# Fitting a nanobody to the helices of a homing endonuclease

One arginine stands out at this site, where the starting nanobody surrounds it with side chains from CDR1, CDR3 and the framework. It lies on a helical face of the target, a LAGLIDADG homing endonuclease domain-containing protein.

Target sequence: MNSILNPYYVVGFVDGEGCFSITVNRHHGRLLEVRLLFAIELEESDEEILERIRTTLSCGNIYRLIYKSHPKWQPHCKLKVSNIRDISEKVIPFFTKYPLQAKKKLQFEKFCRVARLIKEKRHLGNDNIKEILRIRSEV

Starting nanobody: EVKLVESGGGLVQPGGSLRLSCAASGSISGFLMTGWYRQTPGKQRDLVADIINEDSTNYGDSVKGRFTISRDNTKNTVYLQMNSLKPEDTAVYYCYGWTAYFKSYWGQGTQVTVSS

This is the structural model for those sequences.
């Protein structure tokens, strides 16, 4: 059983190693999907800390990654949270209560703004695409 | 249940300024995002500005550089300073709050009219 971490340790770790990403997939200019992803990718030897972060967040799955185009790289492991339920019920509340302090703060804020659009708008259309792309591009 | 009440609307000449306030009946420190939308008759509500906590701001394109949002968690109040007002800023302005658990709250609106 992996022990939970101090929440501010997780914040510091995510400020350094984490990613809050927004993907907009389109086909012929029409929106097909908007995906939110919270992730941390480390070398496989560091899998234990990812397991403890997952336990502390109470969500996510850990995947093993092998980069065949870079055969000298060690295998990696990646903690991912991509479903909107866990993002809205676990990830966003955690980093709202324990705020990011450095370079991932802006990424998280954009992530929250897009998550709100997904949760509050039943159907995403072309008008929503423009708003999401604007949010992604802000400095 | 938290209630949001707007004030500070009114009639102003073009080029003028107004300051809108939104008072909450309870603590706003639990809101991830607070902000302002505006609406003209027959149209959807448009984003004017929002703020995460007290320092991360976002503005609609038509108001950038003219409007400033701020938030004071100790006073449970959100502010919108509106400068260089134009007739196209005429609308009902709604205060808005959104918690980290995705519950939204809306005020009743305050009318802003910009005309000669």
């Amino acid at each position: 059983m992996n022990s939970i971490l101090n929440p501010y340790y997780v914040v510091g770790f995510v400020d350094g190693e984490g990613c809050f990403s927004i993907t907009v997939n389109r086909h012929h200019g029409r929106l097909l999907e908007v995906r939110l992803l919270f992730a941390i990718e480390l070398e496989e030897s560091d899998e234990e800390i990812l397991e403890r972060i997952r336990t502390t967040l109470s969500c996510g799955n850990i995947y093993r990654l092998i980069y065949k185009s870079h055969p000298k790289w060690q295998p990696h492991c990646k903690l991912k949270v991509s479903n909107i339920r866990d993002i809205s019920e676990k990830v966003i509340p955690f980093f709202t209560k324990y705020p990011l302090q450095a370079k991932k703060k802006l990424q998280f804020e954009k992530f929250c703004r897009v998550a709100r659009l997904i949760k509050e708008k039943r159907h995403l259309g072309n008008d929503n695409i423009k708003e999401i792309l604007r949010i992604r591009s802000e400095v | 249940e938290v209630k949001l009440v707007e004030s500070g609307g009114g009639l102003v000449q073009p080029g003028g300024s107004l300051r809108l306030s939104c008072a909450a009946s309870g603590s706003i420190s639990g809101f991830l995002m607070t902000g302002w939308y505006r609406q003209t008759p027959g149209k959807q509500r448009d984003l004017v500005a929002d703020i995460i906590n007290e320092d991360s701001t976002n503005y609609g394109d038509s108001v950038k550089g003219r409007f400033t949002i701020s938030r004071d968690n100790t006073k449970n109040t959100v502010y919108l300073q509106m400068n260089s007002l134009k007739p196209e800023d005429t609308a009902v302005y709604y205060c808005y709050g959104w918690t980290a658990y995705f519950k939204s709250y809306w005020g009743q609106g305050t009318q802003v009219t910009v005309s000669s």

The structures and every gain, loss or neutral effect described here are computed, not measured. Residues are numbered sequentially along each chain, without an antibody numbering scheme, and the central arginine is the target's Arg116. Each variant makes one substitution in the nanobody and is compared with the baseline, the best design up to that point.

## 1. What does an acid do at position 52?

Ile52→Asp, in CDR2, brings a large predicted loss. The isoleucine rests against the target's Glu109 and Arg113, whereas the aspartate variant cannot be placed on the target with confidence. An acid might seem a good partner for the arginine, but it probably sacrifices nonpolar packing and brings negative charge near the glutamate.

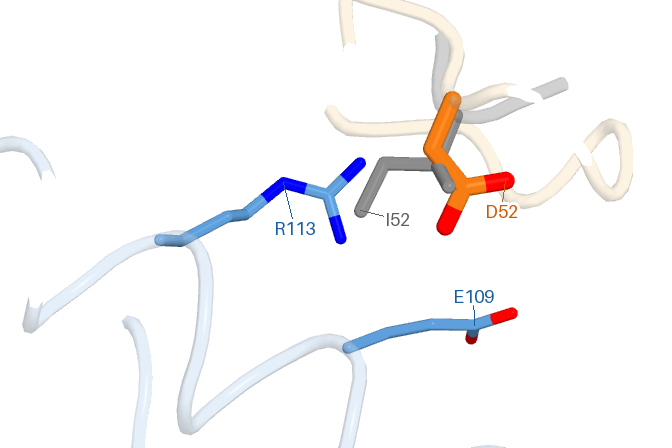
Ile52→Asp laid onto the baseline's pose near Glu109 and Arg113, with the old side chain gray, the new one orange and target residues blue. The close-ups each come from a single predicted structure, whose polar contacts are dashed; a bond that most other predictions lack is treated as absent in the text.

## 2. Can glutamine stand in for a CDR3 tryptophan?

Trp98→Gln is predicted to be tolerated. The tryptophan lies against the target's Cys112 and Arg116. Glutamine gives up the cysteine but stays against the arginine and hydrogen bonds to it, so a polar contact may compensate for the lost ring surface. With no advantage, the baseline keeps Trp98.

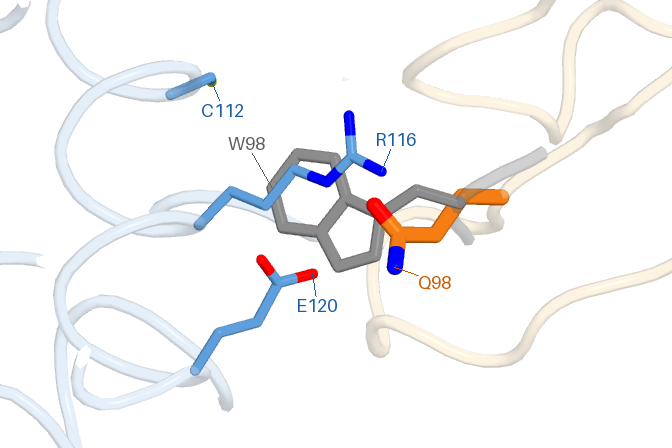
Trp98→Gln with the target's Cys112, Arg116 and Glu120.

## 3. How does a positive charge fare at position 58?

The predicted effect of Asn58→Arg, in CDR2, is neutral. Asparagine touches the target's Arg113 and hydrogen bonds to its Arg134. The longer arginine reaches the target's Ile135 and Glu138 and forms a salt bridge with Glu131, but it also sits close to the positive charges of Arg113 and Arg134. Attraction and repulsion plausibly cancel, and the substitution is not kept.

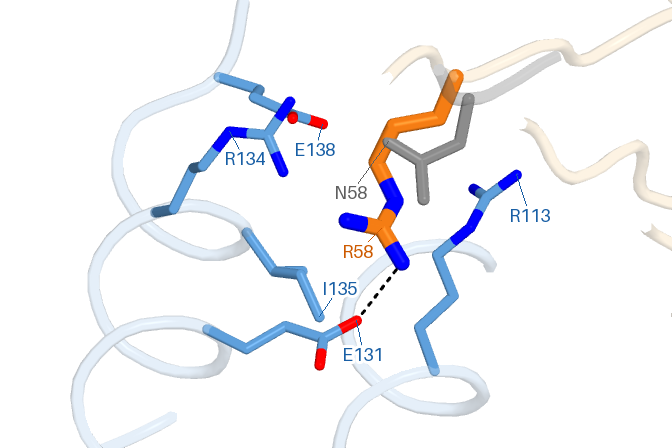
Asn58→Arg among the target's Arg113, Glu131, Arg134, Ile135 and Glu138.

## 4. Does position 101 need its ring?

Tyr101→Ser leaves predicted binding about where it was. This CDR3 tyrosine leans on the target's Pro93, while serine makes no lasting contact. Elsewhere, the nanobody's Ser104 gains a hydrogen bond to the target's Glu120. Either the ring contributes little or the new bond covers its loss. The baseline is unchanged.

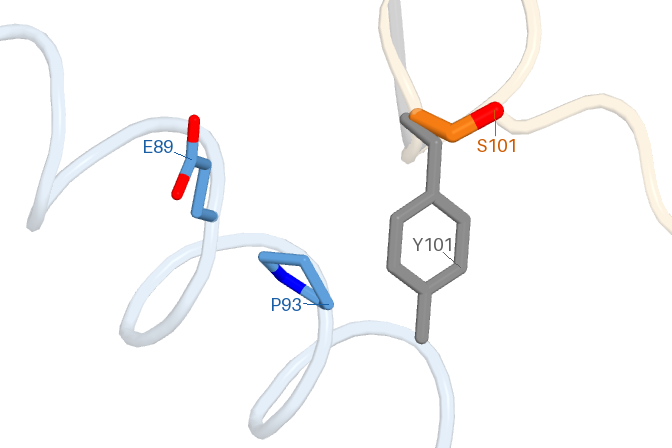
Tyr101→Ser beside the target's Glu89 and Pro93.

## 5. What comes of a lysine at position 104?

Ser104→Lys, also in CDR3, gives neither a predicted gain nor a loss. Serine only grazes the target's Glu120, and lysine forms a salt bridge with it. Meanwhile, the nanobody's Asn58 loses its hold on the target's Arg113 and Arg134. That may offset the bridge, and surface charge pairs often add little because both partners interact well with water. Ser104 stays.

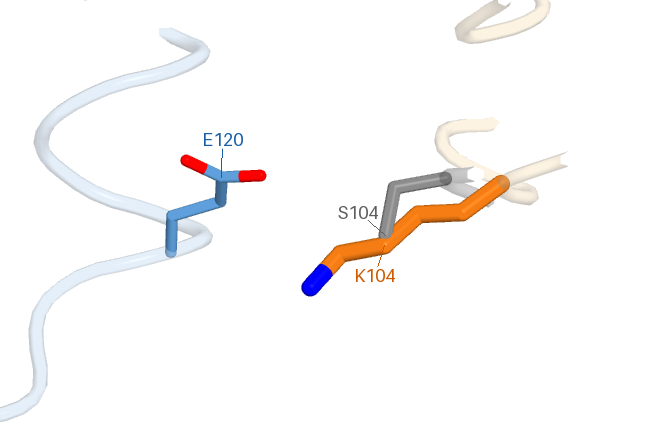
Ser104→Lys next to the target's Glu120.

## 6. How does position 58 take an aromatic ring?

With Asn58→Phe, the nanobody is expected to be a stronger binder. The hydrogen bond from asparagine to the target's Arg134 disappears, but the ring lies across Arg113, Arg134, Ile135 and Glu138. The nanobody's framework Asp61 also forms a salt bridge with Arg134.

That bridge appears in the Arg58 variant too, so it is unlikely to be the whole explanation. Phenylalanine probably succeeds by covering the isoleucine and the carbon-rich stems of the charged residues without adding a repelling charge. This variant becomes the baseline.

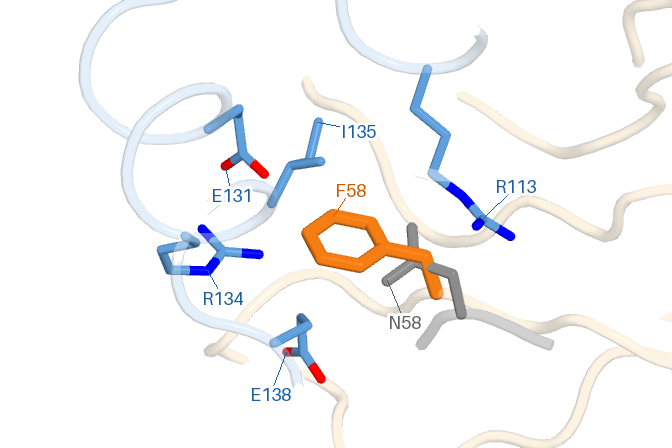
Asn58→Phe with the target's Arg113, Glu131, Arg134, Ile135 and Glu138.

## 7. Does an extra methyl group matter at position 56?

The predicted effect of Ser56→Thr is negative. In the baseline, this CDR2 serine hydrogen bonds to the target's Glu109 and Arg113. Threonine keeps the bond to Glu109 and a backbone bond to Arg113, but loses the side-chain bond to the arginine. The nanobody's Asp50 also stops packing against Arg113. The branch may disturb a closely fitted polar network, and serine is retained.

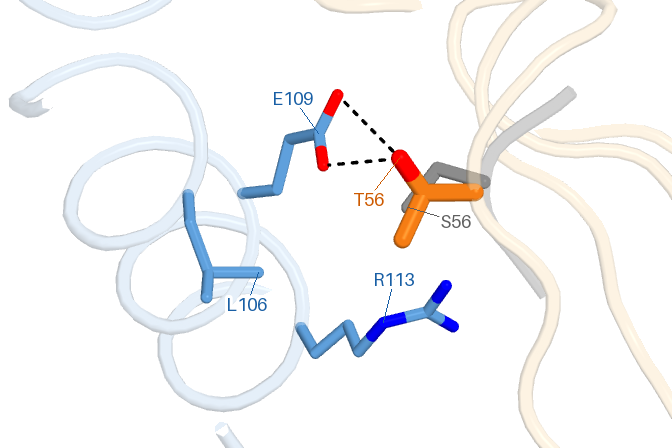
Ser56→Thr near the target's Leu106, Glu109 and Arg113.

## 8. What happens with leucine at position 102?

Phe102→Leu, in CDR3, makes no appreciable predicted difference. Phenylalanine sits against the target's Ser88, Ile92, Ala115 and Lys119, and leucine keeps only Ser88 and Lys119. The ring appears dispensable, although these contacts do not explain why losing Ile92 and Ala115 costs so little. The baseline keeps phenylalanine.

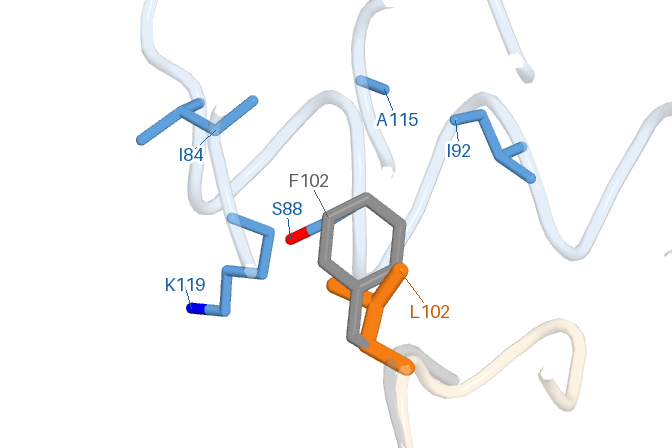
Phe102→Leu with the target's Ile84, Ser88, Ile92, Ala115 and Lys119.

## 9. What if position 52 is made small?

Ile52→Ala is predicted to be severely damaging. Alanine hardly reaches the target's Glu109 and Arg113, against which isoleucine packs. Its neighbors loosen as well: the nanobody's Ser56 loses its backbone hydrogen bond to Arg113, and Asp50 no longer packs there. Since alanine adds no charge, the result suggests that bulk itself matters, perhaps by bracing CDR2 against the helix. Ile52 remains.

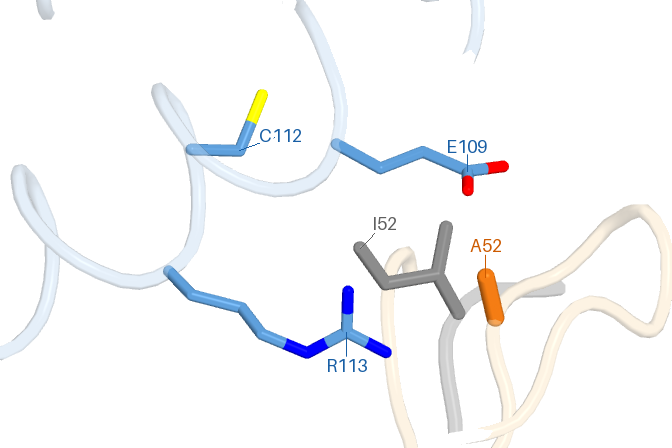
Ile52→Ala facing the target's Glu109, Cys112 and Arg113.

## 10. And if position 52 is longer and polar?

The nanobody carrying Ile52→Gln is expected to be a much weaker binder. Glutamine preserves the packing on the target's Glu109 and Arg113 and even adds a hydrogen bond to the backbone of Glu109, so the contacts alone do not account for the loss. One possibility is that withdrawing an amide from water costs more than the bond repays. The variant is dropped.

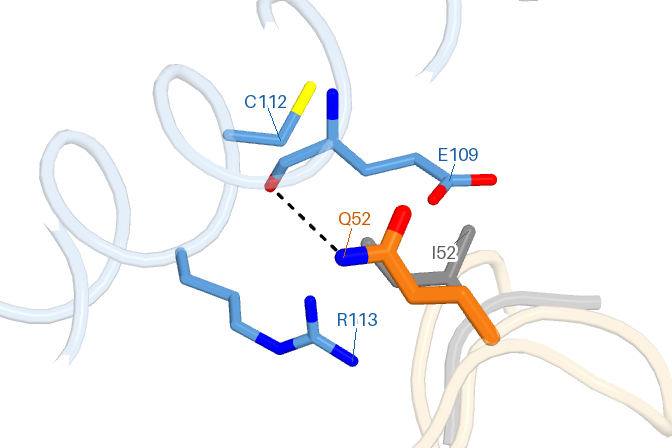
Ile52→Gln facing the target's Glu109, Cys112 and Arg113.

## 11. What follows from removing the side chain at position 96?

Tyr96→Gly, at the base of CDR3, yields a predicted gain. Tyrosine presses on the target's Arg116, while glycine has no sustained contact. Elsewhere, the nanobody's Tyr101 picks up the target's Glu89, and its Leu32 leaves the target's Thr96.

These changes offer no clear cause. Removing the ring may relieve crowding around Arg116, or glycine's flexibility may let the loop settle differently. Gly96 joins Phe58 in the baseline.

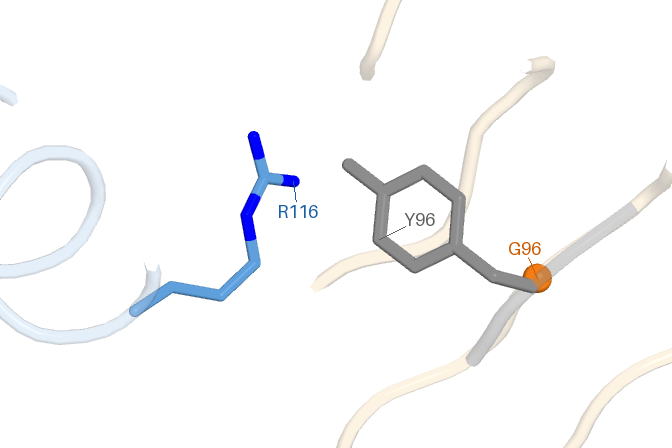
Tyr96→Gly beside the target's Arg116.

## 12. How does isoleucine compare at position 102?

Phe102→Ile is predicted to be advantageous. Isoleucine touches the same target residues as the phenylalanine in this baseline: Ser88, Ile92, Ala115, Arg116 and Lys119. Around it, the nanobody's Leu32 returns to the target's Thr96, Asp50 packs against Arg116, and Trp98 against Glu120, although a salt bridge from the nanobody's Lys64 to the target's Glu138 is lost.

The compact, branched side chain may fill the patch while letting its neighbors sit closer. Leucine, tried before Gly96 was present, covers less of it, which hints that shape matters as well as size. Ile102 is carried forward.

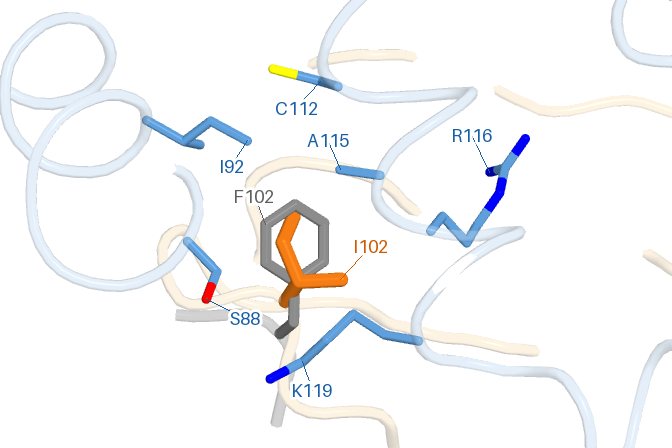
Phe102→Ile with the target's Ser88, Ile92, Cys112, Ala115, Arg116 and Lys119.

## 13. Does the charge at position 103 matter?

For Lys103→Asn, the predicted outcome is essentially unchanged. This CDR3 lysine has no persistent contact, and asparagine merely brushes the target's Lys119. The backbone of the nanobody's Tyr101 gains a hydrogen bond to Lys119, while its Leu32 slips off the target's Thr96. Position 103 seems peripheral, and the lysine stays.

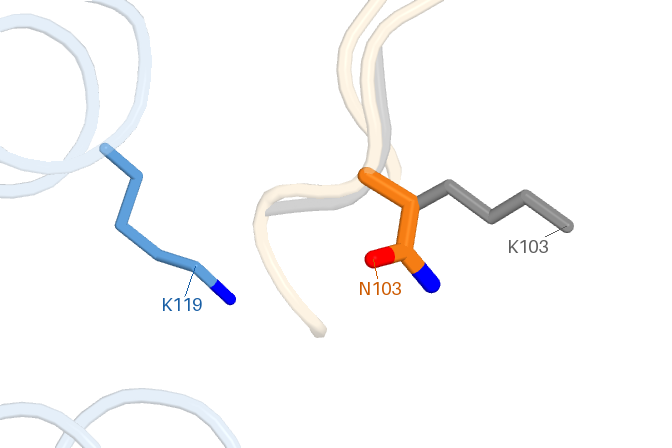
Lys103→Asn near the target's Lys119.

## 14. What does one carbon fewer do at position 102?

Ile102→Val produces a predicted loss. Valine still meets the target's Ser88, Arg116 and Lys119 but falls short of Ile92 and Ala115. Packing also lapses between the nanobody's Asp50 and the target's Arg116, and between its Trp106 and the target's Glu120. Valine shares isoleucine's branching, so the missing reach is the likely cause. Leucine misses the same nonpolar residues and likewise lacks isoleucine's benefit. The baseline keeps Ile102.

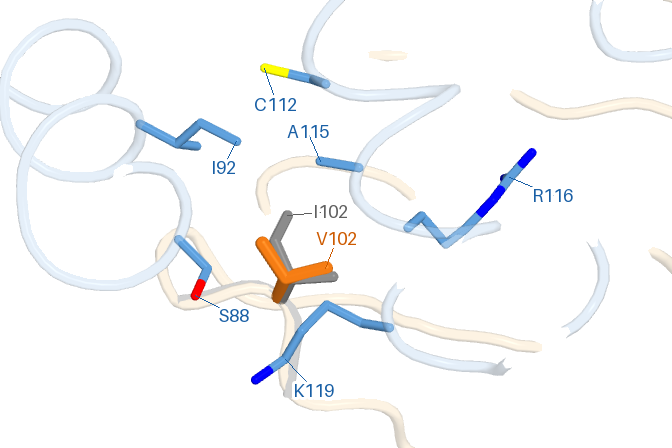
Ile102→Val with the target's Ser88, Ile92, Cys112, Ala115, Arg116 and Lys119.

## 15. How does a ring fare at position 52?

Ile52→Phe is predicted to be tolerated. The ring keeps contact with the target's Glu109 and trades Arg113 for Phe108 and Cys112. Together with the losses for aspartate, alanine and glutamine, this suggests that the position needs nonpolar bulk but accepts more than one shape. As there is no gain, isoleucine is kept.

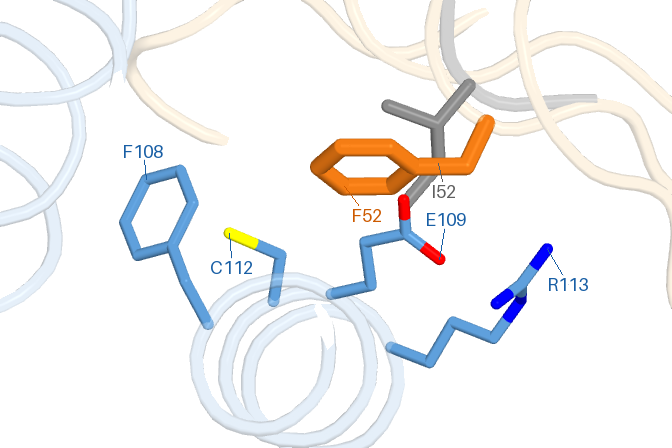
Ile52→Phe with the target's Phe108, Glu109, Cys112 and Arg113.

## 16. What does proline do within CDR3?

Ala100→Pro has a neutral predicted effect. Both residues rest on the target's Pro93 and Thr96, and the nanobody's framework Arg45 gains a contact with the target's His123. The loop apparently accommodates proline's rigid backbone without profiting from it, so Ala100 remains.

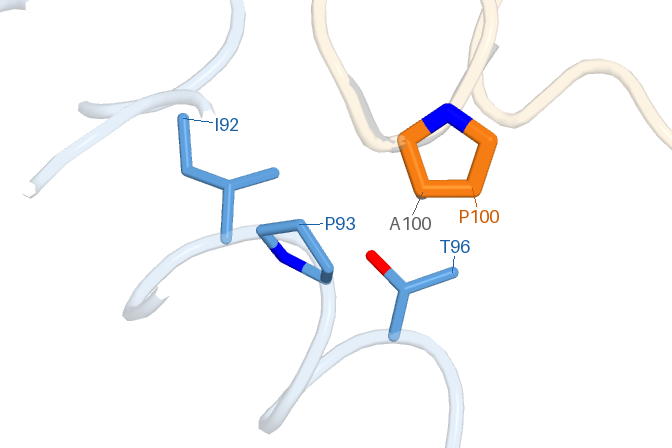
Ala100→Pro near the target's Ile92, Pro93 and Thr96.

## The resulting design

The best design combines Asn58→Phe, Tyr96→Gly and Phe102→Ile. It is expected to be a much stronger binder than the starting nanobody, and its interface is modelled with confidence.

Final nanobody: EVKLVESGGGLVQPGGSLRLSCAASGSISGFLMTGWYRQTPGKQRDLVADIINEDSTFYGDSVKGRFTISRDNTKNTVYLQMNSLKPEDTAVYYCGGWTAYIKSYWGQGTQVTVSS

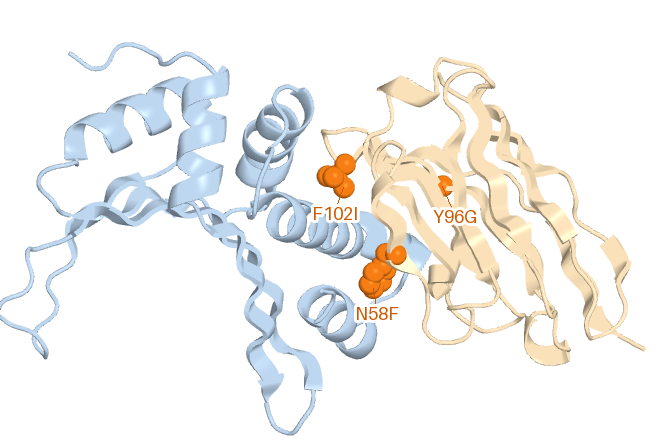
The final complex, with the target pale blue, the nanobody pale orange and the side chains that differ from the start as orange spheres.

## What does this target want from a binder?

Although the site is rich in charge, the predictions favor well-fitted nonpolar side chains at the nanobody's key positions. Position 52 needs hydrophobic bulk, isoleucine or phenylalanine, beside the target's Glu109. Position 58 does best with phenylalanine across the target's Arg113, Arg134 and Ile135. Position 102 prefers isoleucine, reaching the target's Ile92 and Ala115. At position 96, glycine is favored over tyrosine.

Polar contacts frame this packing. Serine is preferred to threonine at position 56, beside the target's Glu109 and Arg113. In the final model, the nanobody's Asp50 pairs with the target's Arg113 and Arg116, and its Asp61 with Arg134, though neither aspartate is tested by substitution.

The predictions argue against a small, polar or acidic residue at position 52 and against shortening position 102 to valine. They also give little reason to chase an extra salt bridge or hydrogen bond, since those made by new side chains at positions 58, 98 and 104 bring no expected gain.